# An antibody Fv against a Rhizobiaceae response regulator

The target, a response regulator from Rhizobiaceae (possibly a single domain of it): MNLPPEGGGPLSNLSALILEDAFLIAYEAEQALLELGANSVVIFQDLVEAVEAINRSDRFDLAVLDLSLSDGNSIEFAKTIKARGIPFVFTSGYAKPEEVATEFPDVPYLEKPYHFDRLKQVIQDLLKNR

The starting antibody Fv: VH: EVQLQQSGAELVRPGALVKLSCKASGFTFTKSLTHWVKQRPEQGLEWIGWISPRSGQTIYDPRFRGKASITADTSSNTAYLQLSSLTSEDAAVYYCATILLIDGEFAMYWGQGTTLTVSA VL: DIQMTQSPSSLFASLGGKVTITCKASQDIEGSVAWFQHKPGKGPRLLIHYASELQPGIPSRFSGSGSGRDYSFSISNLEPEDIATYYCLQYASGVTFGGGTKLEIK

In silico complex, binder last:
Amino acid sequence: MNLPPEGGGPLSNLSALILEDAFLIAYEAEQALLELGANSVVIFQDLVEAVEAINRSDRFDLAVLDLSLSDGNSIEFAKTIKARGIPFVFTSGYAKPEEVATEFPDVPYLEKPYHFDRLKQVIQDLLKNR
Amino acid sequence: EVQLQQSGAELVRPGALVKLSCKASGFTFTKSLTHWVKQRPEQGLEWIGWISPRSGQTIYDPRFRGKASITADTSSNTAYLQLSSLTSEDAAVYYCATILLIDGEFAMYWGQGTTLTVSA
Amino acid sequence: DIQMTQSPSSLFASLGGKVTITCKASQDIEGSVAWFQHKPGKGPRLLIHYASELQPGIPSRFSGSGSGRDYSFSISNLEPEDIATYYCLQYASGVTFGGGTKLEIK
Repeated sequence: MNLPPEGGGPLSNLSALILEDAFLIAYEAEQALLELGANSVVIFQDLVEAVEAINRSDRFDLAVLDLSLSDGNSIEFAKTIKARGIPFVFTSGYAKPEEVATEFPDVPYLEKPYHFDRLKQVIQDLLKNR
Repeated sequence: EVQLQQSGAELVRPGALVKLSCKASGFTFTKSLTHWVKQRPEQGLEWIGWISPRSGQTIYDPRFRGKASITADTSSNTAYLQLSSLTSEDAAVYYCATILLIDGEFAMYWGQGTTLTVSA
Repeated sequence: DIQMTQSPSSLFASLGGKVTITCKASQDIEGSVAWFQHKPGKGPRLLIHYASELQPGIPSRFSGSGSGRDYSFSISNLEPEDIATYYCLQYASGVTFGGGTKLEIK
């Protein structure tokens, strides 16, 4: 039996991936996704763990990707996510690099610090386009 | 009211194992992150790791891998810190702490601390 | 891995005065620093996150600033209630505390 999604839950029955090594920022993103109704939110603080999860074929329906991590940047991972058709948003403490603008022209880019409500709006807009 | 109630002081022998508890009340435990912190007078505060009670996911500081194990029981709203192969270096006060997002703003709450003494 | 060097380790100040505490990170932490107050017998209280964002209910006489590796925290118009130990904390990669600054007011 299919029930309609709750009125304020556009992520109902969806699983989300957060790649972010700053725990307060990761926690804030998790709460935003949960408020939008996500069933599952998994936080990765390093690229190796995120890559392993994708290689295990763990199902993710959207992602929030920190561009810069202590073990590298997320650009190659983002190419993998894009190739699998997973919608995502970049977050970063820096202005958008030209490589990101060229490789991911339609991907939202949030500069840190961002407001909690801004992240929620960007995620909602992202899912409307899918 | 938000409360983190920690288990009582422990006196243990070297080489033993101990499990400290942190019972949460006054908030939705599965919407929080629980951290564990070690305090020794001359070494200050050291972060051990955190757990998401919702997912069971844990992250540890590398210095505590193999020493500490963090778990959570959502049915009892309790987080645990297990310390193994105890030595005098493990004698400390251990705090649990939680981070909450309330109306878009962060709040931090700490338990009262648990004193761990290691003696022969 | 990221170290936080907090100074000074202790301060003496007068009521109504101003103090400044600094933390230097071993690498760029992109403003991912928090400041908190710890009083004996009470749990720590978060004052500032993201280097300069004041928590709700915290008086504006508390302030933070900095970027890159260098961060400062100030208290103006010191009150007796400000007697405490203050800590910085980085959360850019793992969590690292500064050594703390014990503030005493005469």

The site centered on a target helix bearing F23, L24, Y27, E28 and E30, flanked by a strand containing I43 and loops containing Y94 and P113. Residues were numbered sequentially along each chain, without an antibody numbering scheme. All structures and outcomes here were computed predictions, not laboratory measurements. Each trial altered the best design so far, called the incumbent, and was compared with it.

## CDR-H2 and the target strand

Trial 1 changed Q to L at heavy-chain position 57, where glutamine had rested against target I43 and hydrogen-bonded to its backbone. Predicted affinity fell sharply, and the starting design was kept. The variant could not be placed reliably on the target, so its contacts were unknown. A leucine side chain cannot form hydrogen bonds, which made loss of that anchor a plausible cause.

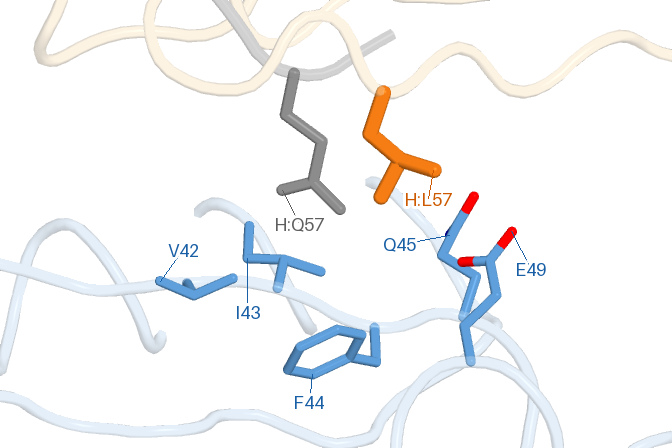
Q to L at heavy-chain position 57, with the old side chain gray, the new one orange, and target residues including I43 and Q45 blue. Each close-up shows one of several predicted models, with close polar atoms joined by dashes; the text goes by what most predictions agree on, which may be fewer bonds.

Trial 2 combined the same Q to L at heavy-chain position 57 with L to M at heavy-chain position 33, whose leucine had touched target F23 and Y27. The modelled interface deteriorated, and neither change was kept. Methionine retained both contacts, but heavy-chain L57 only grazed target I43, and light-chain E30 came near the like-charged target D66. The missing hydrogen bond was again a suspect, though the two changes could not be cleanly separated.

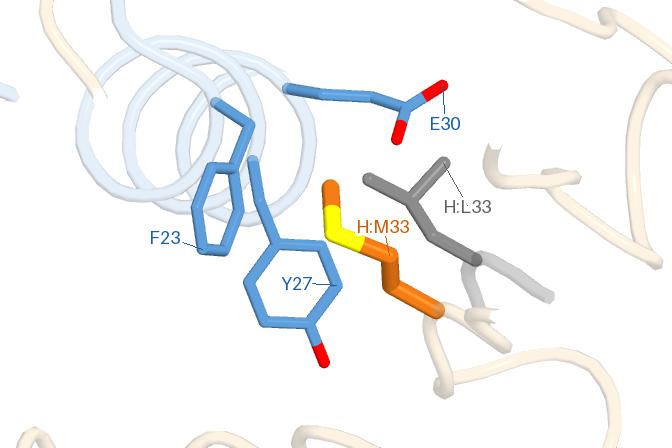
L to M at heavy-chain position 33, beside target F23, Y27 and E30.

## Around target F23

Trial 3 changed Y to D at light-chain position 91, in CDR-L3, where the ring had lain against target F23 and L24. Predicted affinity held about level, so the incumbent stayed. Aspartate contacted target A22 and F23 and hydrogen-bonded to the backbone of F23 and L24. Carboxylates suit the exposed amides at the start of a helix, and these bonds may have offset the loss of the ring.

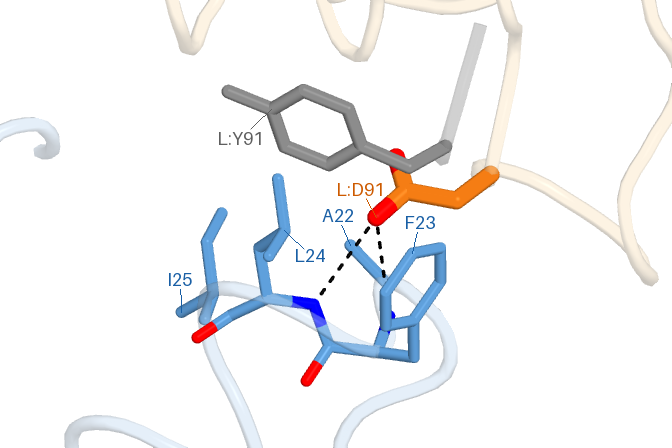
Y to D at light-chain position 91, with target A22, F23, L24 and I25.

In trial 4, the change was I to F at heavy-chain position 99, in CDR-H3. Isoleucine had touched target F23, L24 and Y27, with a hydrogen bond from its own backbone to Y27. The modelled interface was essentially as good as before, and isoleucine remained. Phenylalanine kept everything except the packing against Y27, suggesting that a larger hydrophobic group fitted but added nothing useful.

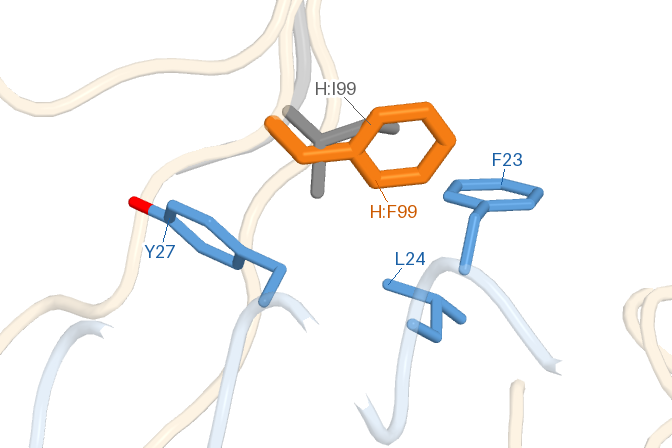
I to F at heavy-chain position 99, near target F23, L24 and Y27.

Trial 5 paired H to I at heavy-chain position 35 with S to N at light-chain position 32. The histidine had made no consistent target contact, while the serine had brushed target A22 and I25. Predicted affinity rose, and both changes entered the incumbent. Heavy-chain I35 and the heavy-chain framework residue W47 now met target F23, whereas the asparagine remained as peripheral as the serine. A more hydrophobic pocket for F23 was a reasonable explanation, but neither change was tested alone.

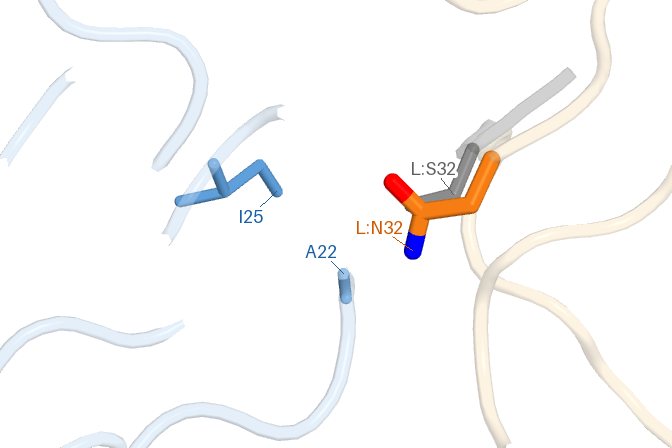
S to N at light-chain position 32, beside target A22 and I25.

Trial 6 changed A to S at light-chain position 92, which had only skimmed target D21 and A22. This made no real difference to predicted affinity and was not adopted. Serine made the same faint contacts, its hydroxyl apparently finding no partner on the target.

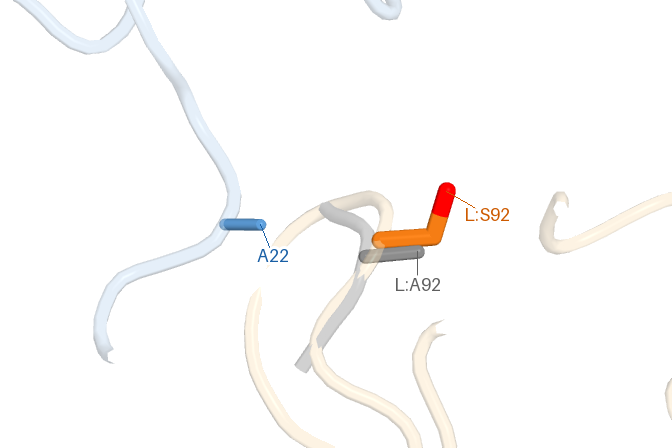
A to S at light-chain position 92, next to target A22.

Trial 7 changed L to W at heavy-chain position 33, the CDR-H1 leucine that touched target F23 and Y27. The change was predicted to stabilize the complex and was carried forward. Tryptophan kept those contacts, reached target A26, E30 and I43, and hydrogen-bonded to E30, although heavy-chain I99 lost touch with F23. The indole probably suited this spot because its broad surface could span helix and strand while its NH served the carboxylate.

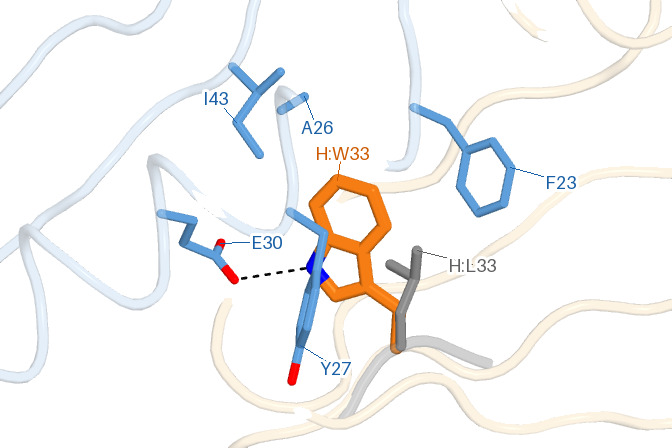
L to W at heavy-chain position 33, among target F23, A26, Y27, E30 and I43.

## CDR-L1 and the target Y94 loop

Trial 8 combined W to S at heavy-chain position 50 with D to W at light-chain position 28. In the incumbent, the former lightly touched target F23, I43 and Q45, and the latter hydrogen-bonded to target Y94. The modelled interface deteriorated greatly, and the pair was discarded. Serine contacted F23, and the new tryptophan lay against Y94 without a hydrogen bond. Light-chain E30 also let go of Y94, and heavy-chain W33 lost target A26. Disrupted polar contacts, the removal of a bulky heavy-chain residue, or both could have been responsible.

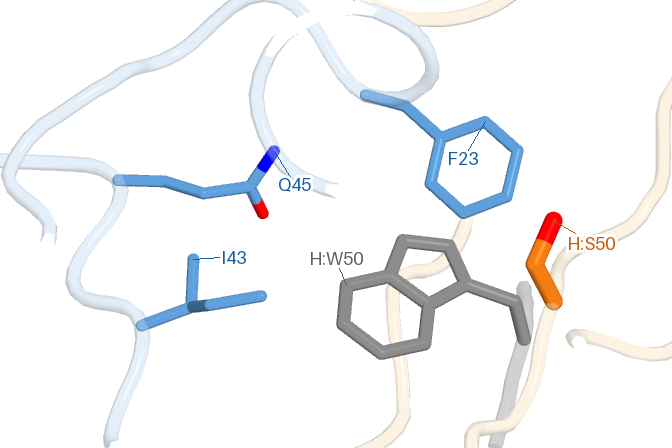
W to S at heavy-chain position 50, with target F23, I43 and Q45.

Trial 9 made two light-chain changes, E to D at position 30 and N to Q at position 32. The glutamate had touched and hydrogen-bonded to target Y94, and the asparagine had grazed target A22 and I25. Predicted affinity scarcely moved, leaving the incumbent in place. The shorter aspartate met target G93 instead of Y94, while the longer glutamine settled against I25. Either the lost hydrogen bond mattered little or the new packing compensated for it.

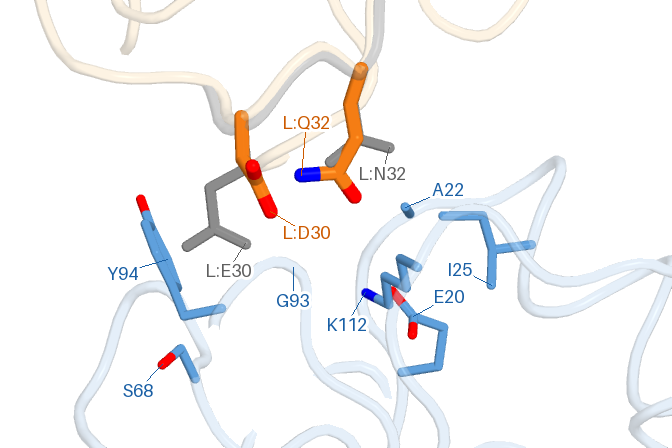
E to D at light-chain position 30 and N to Q at position 32, near target A22, I25, G93 and Y94.

## The heavy-chain loops along the target helix

Trial 10 changed I to Y at heavy-chain position 99, where isoleucine touched target L24 and Y27 and bonded to Y27 through its backbone. Predicted affinity fell, so isoleucine stayed. Tyrosine preserved these interactions and added packing and a hydrogen bond with target E28. However, heavy-chain L101 lost both its packing and its backbone hydrogen bond with Y27, and heavy-chain Q57 no longer rested on target I43. Since phenylalanine had been tolerated in an earlier incumbent, the hydroxyl's reach toward E28 may have shifted the loop at its neighbors' expense.

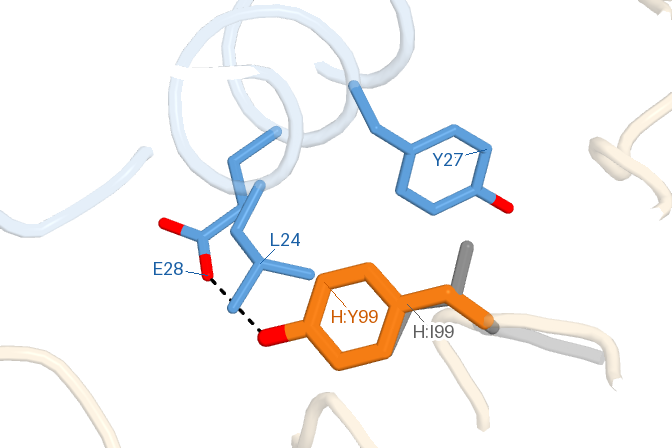
I to Y at heavy-chain position 99, beside target L24, Y27 and E28.

In trial 11, the change was W to F at heavy-chain position 33. Tryptophan had contacted target F23, A26, Y27, E30 and I43, with a hydrogen bond to E30. The change was predicted to destabilize the complex severely and was rejected. Phenylalanine lost A26 and the hydrogen bond, and new contacts from heavy-chain W50 and light-chain Y91 to target F23 did not make up the difference. Aromatic character alone seemed insufficient without the indole's reach and hydrogen-bond donor.

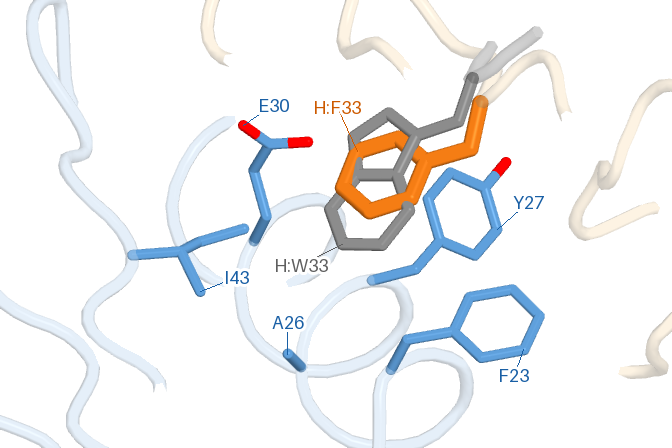
W to F at heavy-chain position 33, among target F23, A26, Y27, E30 and I43.

Trial 12 changed R to H at heavy-chain position 54, which had leaned on target L34. The modelled interface neither improved nor deteriorated appreciably, and arginine was retained. Histidine kept the L34 contact, while hydrogen bonds appeared from heavy-chain S52 to target E30 and from heavy-chain E105 to target H115. The contacts did not explain why these additions brought no benefit.

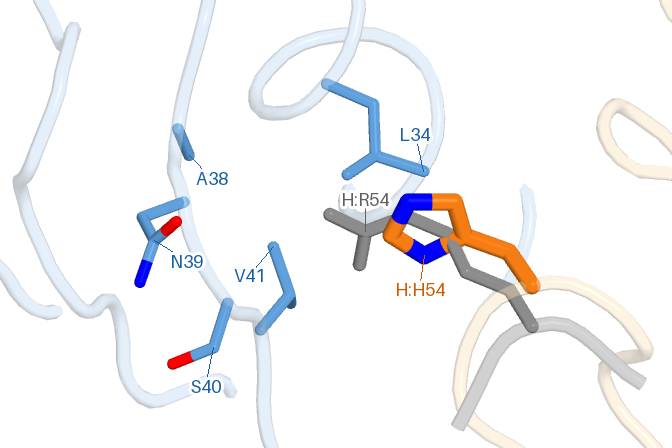
R to H at heavy-chain position 54, near target L34, A38 and N39.

Trial 13 joined W to Y at heavy-chain position 33 with E to F at light-chain position 30. The tryptophan had bridged helix and strand and bonded to target E30; the glutamate had touched and bonded to target Y94. Together they lowered predicted affinity, and the incumbent stood. Tyrosine kept the bond to target E30 but lost A26 and I43, while phenylalanine touched Y94 without bonding. The decline was milder than in trial 11, consistent with a donor being useful at position 33, although the second change blurred the comparison.

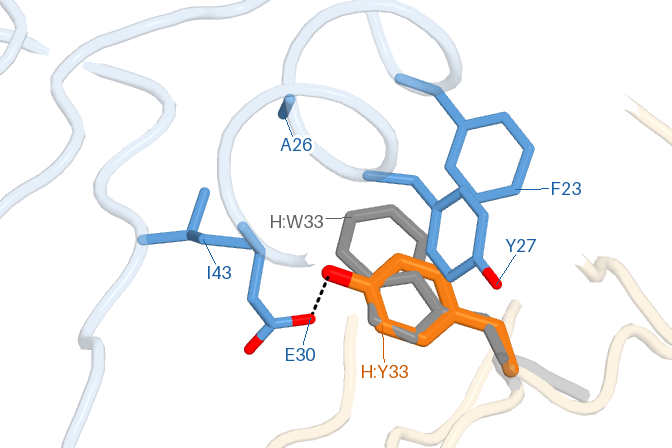
W to Y at heavy-chain position 33, with target F23, A26, Y27, E30 and I43.

Trial 14 changed L to Q at heavy-chain position 101. Leucine had touched target Y27, E28, Q31 and F116, and its backbone had bonded to Y27. Predicted affinity was about the same, so the change was dropped. Glutamine kept the backbone bond but packed only against Q31 and F116. That bond, which needs no particular side chain, may have mattered more than leucine's full set of contacts.

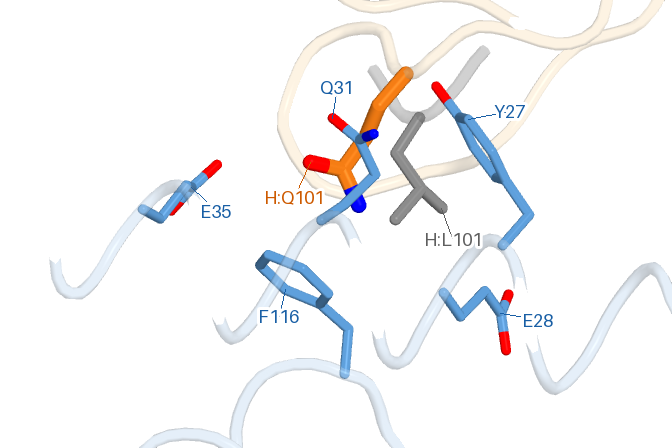
L to Q at heavy-chain position 101, near target Y27, E28, Q31 and F116.

Trial 15 combined I to R at heavy-chain position 99 with A to R at light-chain position 92. The isoleucine had lain against target L24 and Y27, and the alanine had brushed target D21 and A22. The modelled interface deteriorated, and neither arginine was kept. Heavy-chain R99 formed a salt bridge with target E28 but left L24; light-chain R92 formed one with target D21 and bonded to the backbone of target S68. Meanwhile, heavy-chain K31 and L101 lost their backbone bonds to target Y27, and heavy-chain Q57 lost its packing on target I43. As in trial 10, new polar contacts seemed to displace established ones, though neither arginine could be singled out.

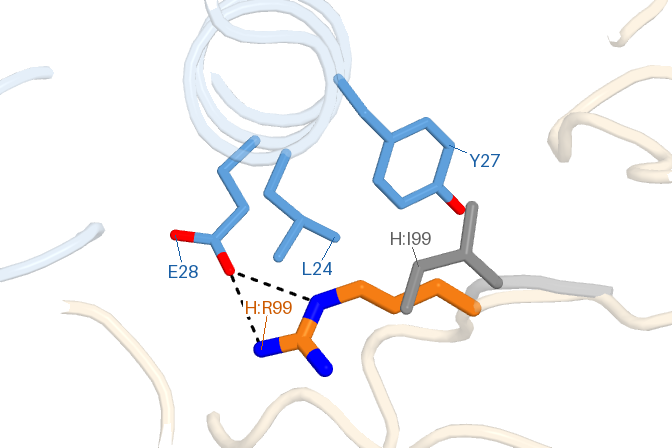
I to R at heavy-chain position 99, beside target L24, Y27 and E28.

Trial 16 changed S to G at heavy-chain position 32, which had made only glancing contact with target Y27. The predicted stability of the complex was little altered, and serine stayed. Glycine was equally marginal to the interface, and packing gains and losses elsewhere, mostly around target F23 and L24, may have cancelled out.

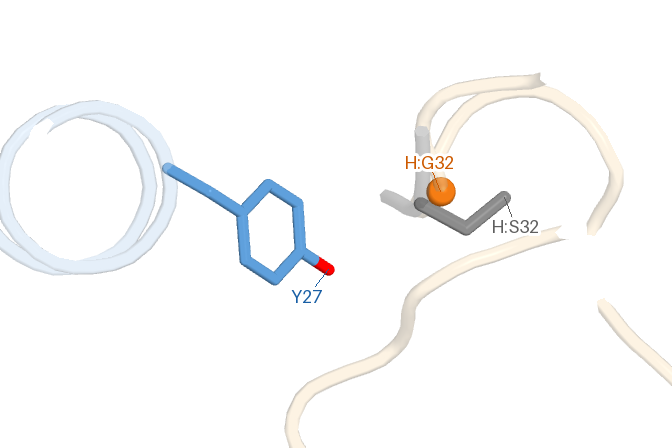
S to G at heavy-chain position 32, next to target Y27.

## The interface as a whole

The best design was the incumbent established in trial 7: VH: EVQLQQSGAELVRPGALVKLSCKASGFTFTKSWTIWVKQRPEQGLEWIGWISPRSGQTIYDPRFRGKASITADTSSNTAYLQLSSLTSEDAAVYYCATILLIDGEFAMYWGQGTTLTVSA VL: DIQMTQSPSSLFASLGGKVTITCKASQDIEGNVAWFQHKPGKGPRLLIHYASELQPGIPSRFSGSGSGRDYSFSISNLEPEDIATYYCLQYASGVTFGGGTKLEIK

It carried L to W at heavy-chain position 33, H to I at heavy-chain position 35 and S to N at light-chain position 32. Its predicted affinity was far above that of the starting design, and its interface was modelled with confidence.

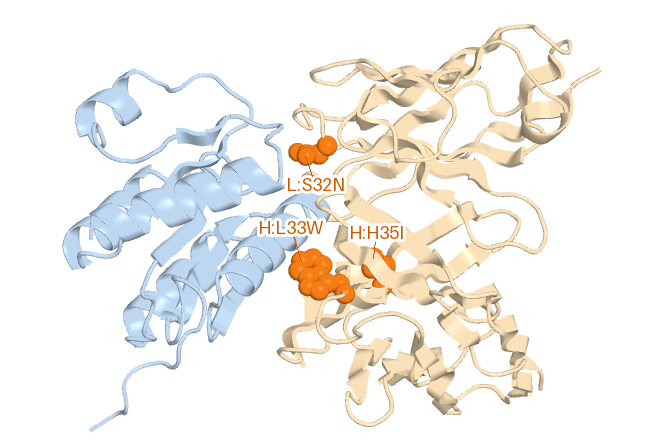
The final complex, with the target pale blue, the binder pale orange and the side chains that differ from the start as orange spheres.

The predictions most clearly favored tryptophan at heavy-chain position 33, large enough to span the target helix and strand and able to donate a hydrogen bond to target E30. They also favored a hydrophobic enclosure for target F23, including heavy-chain I35 and W47 and light-chain Y91 and V95. The benefit of I35 was seen only together with light-chain N32, and light-chain position 91 also accepted a backbone-binding aspartate.

Around that core, the predictions favored a nonpolar residue at heavy-chain position 99, intact hydrogen bonds from the backbones of heavy-chain positions 31, 99 and 101 to target Y27, and glutamine at heavy-chain position 57 for the backbone of target I43. Less directly, paired changes supported keeping heavy-chain W50 and a hydrogen-bond acceptor for target Y94 at light-chain position 28 or 30. The changes to avoid, by these predictions, were smaller rings at heavy-chain position 33, hydrophobic replacements for the polar anchors, and long polar side chains at heavy-chain position 99 that reached target E28 while neighboring contacts with Y27 were lost.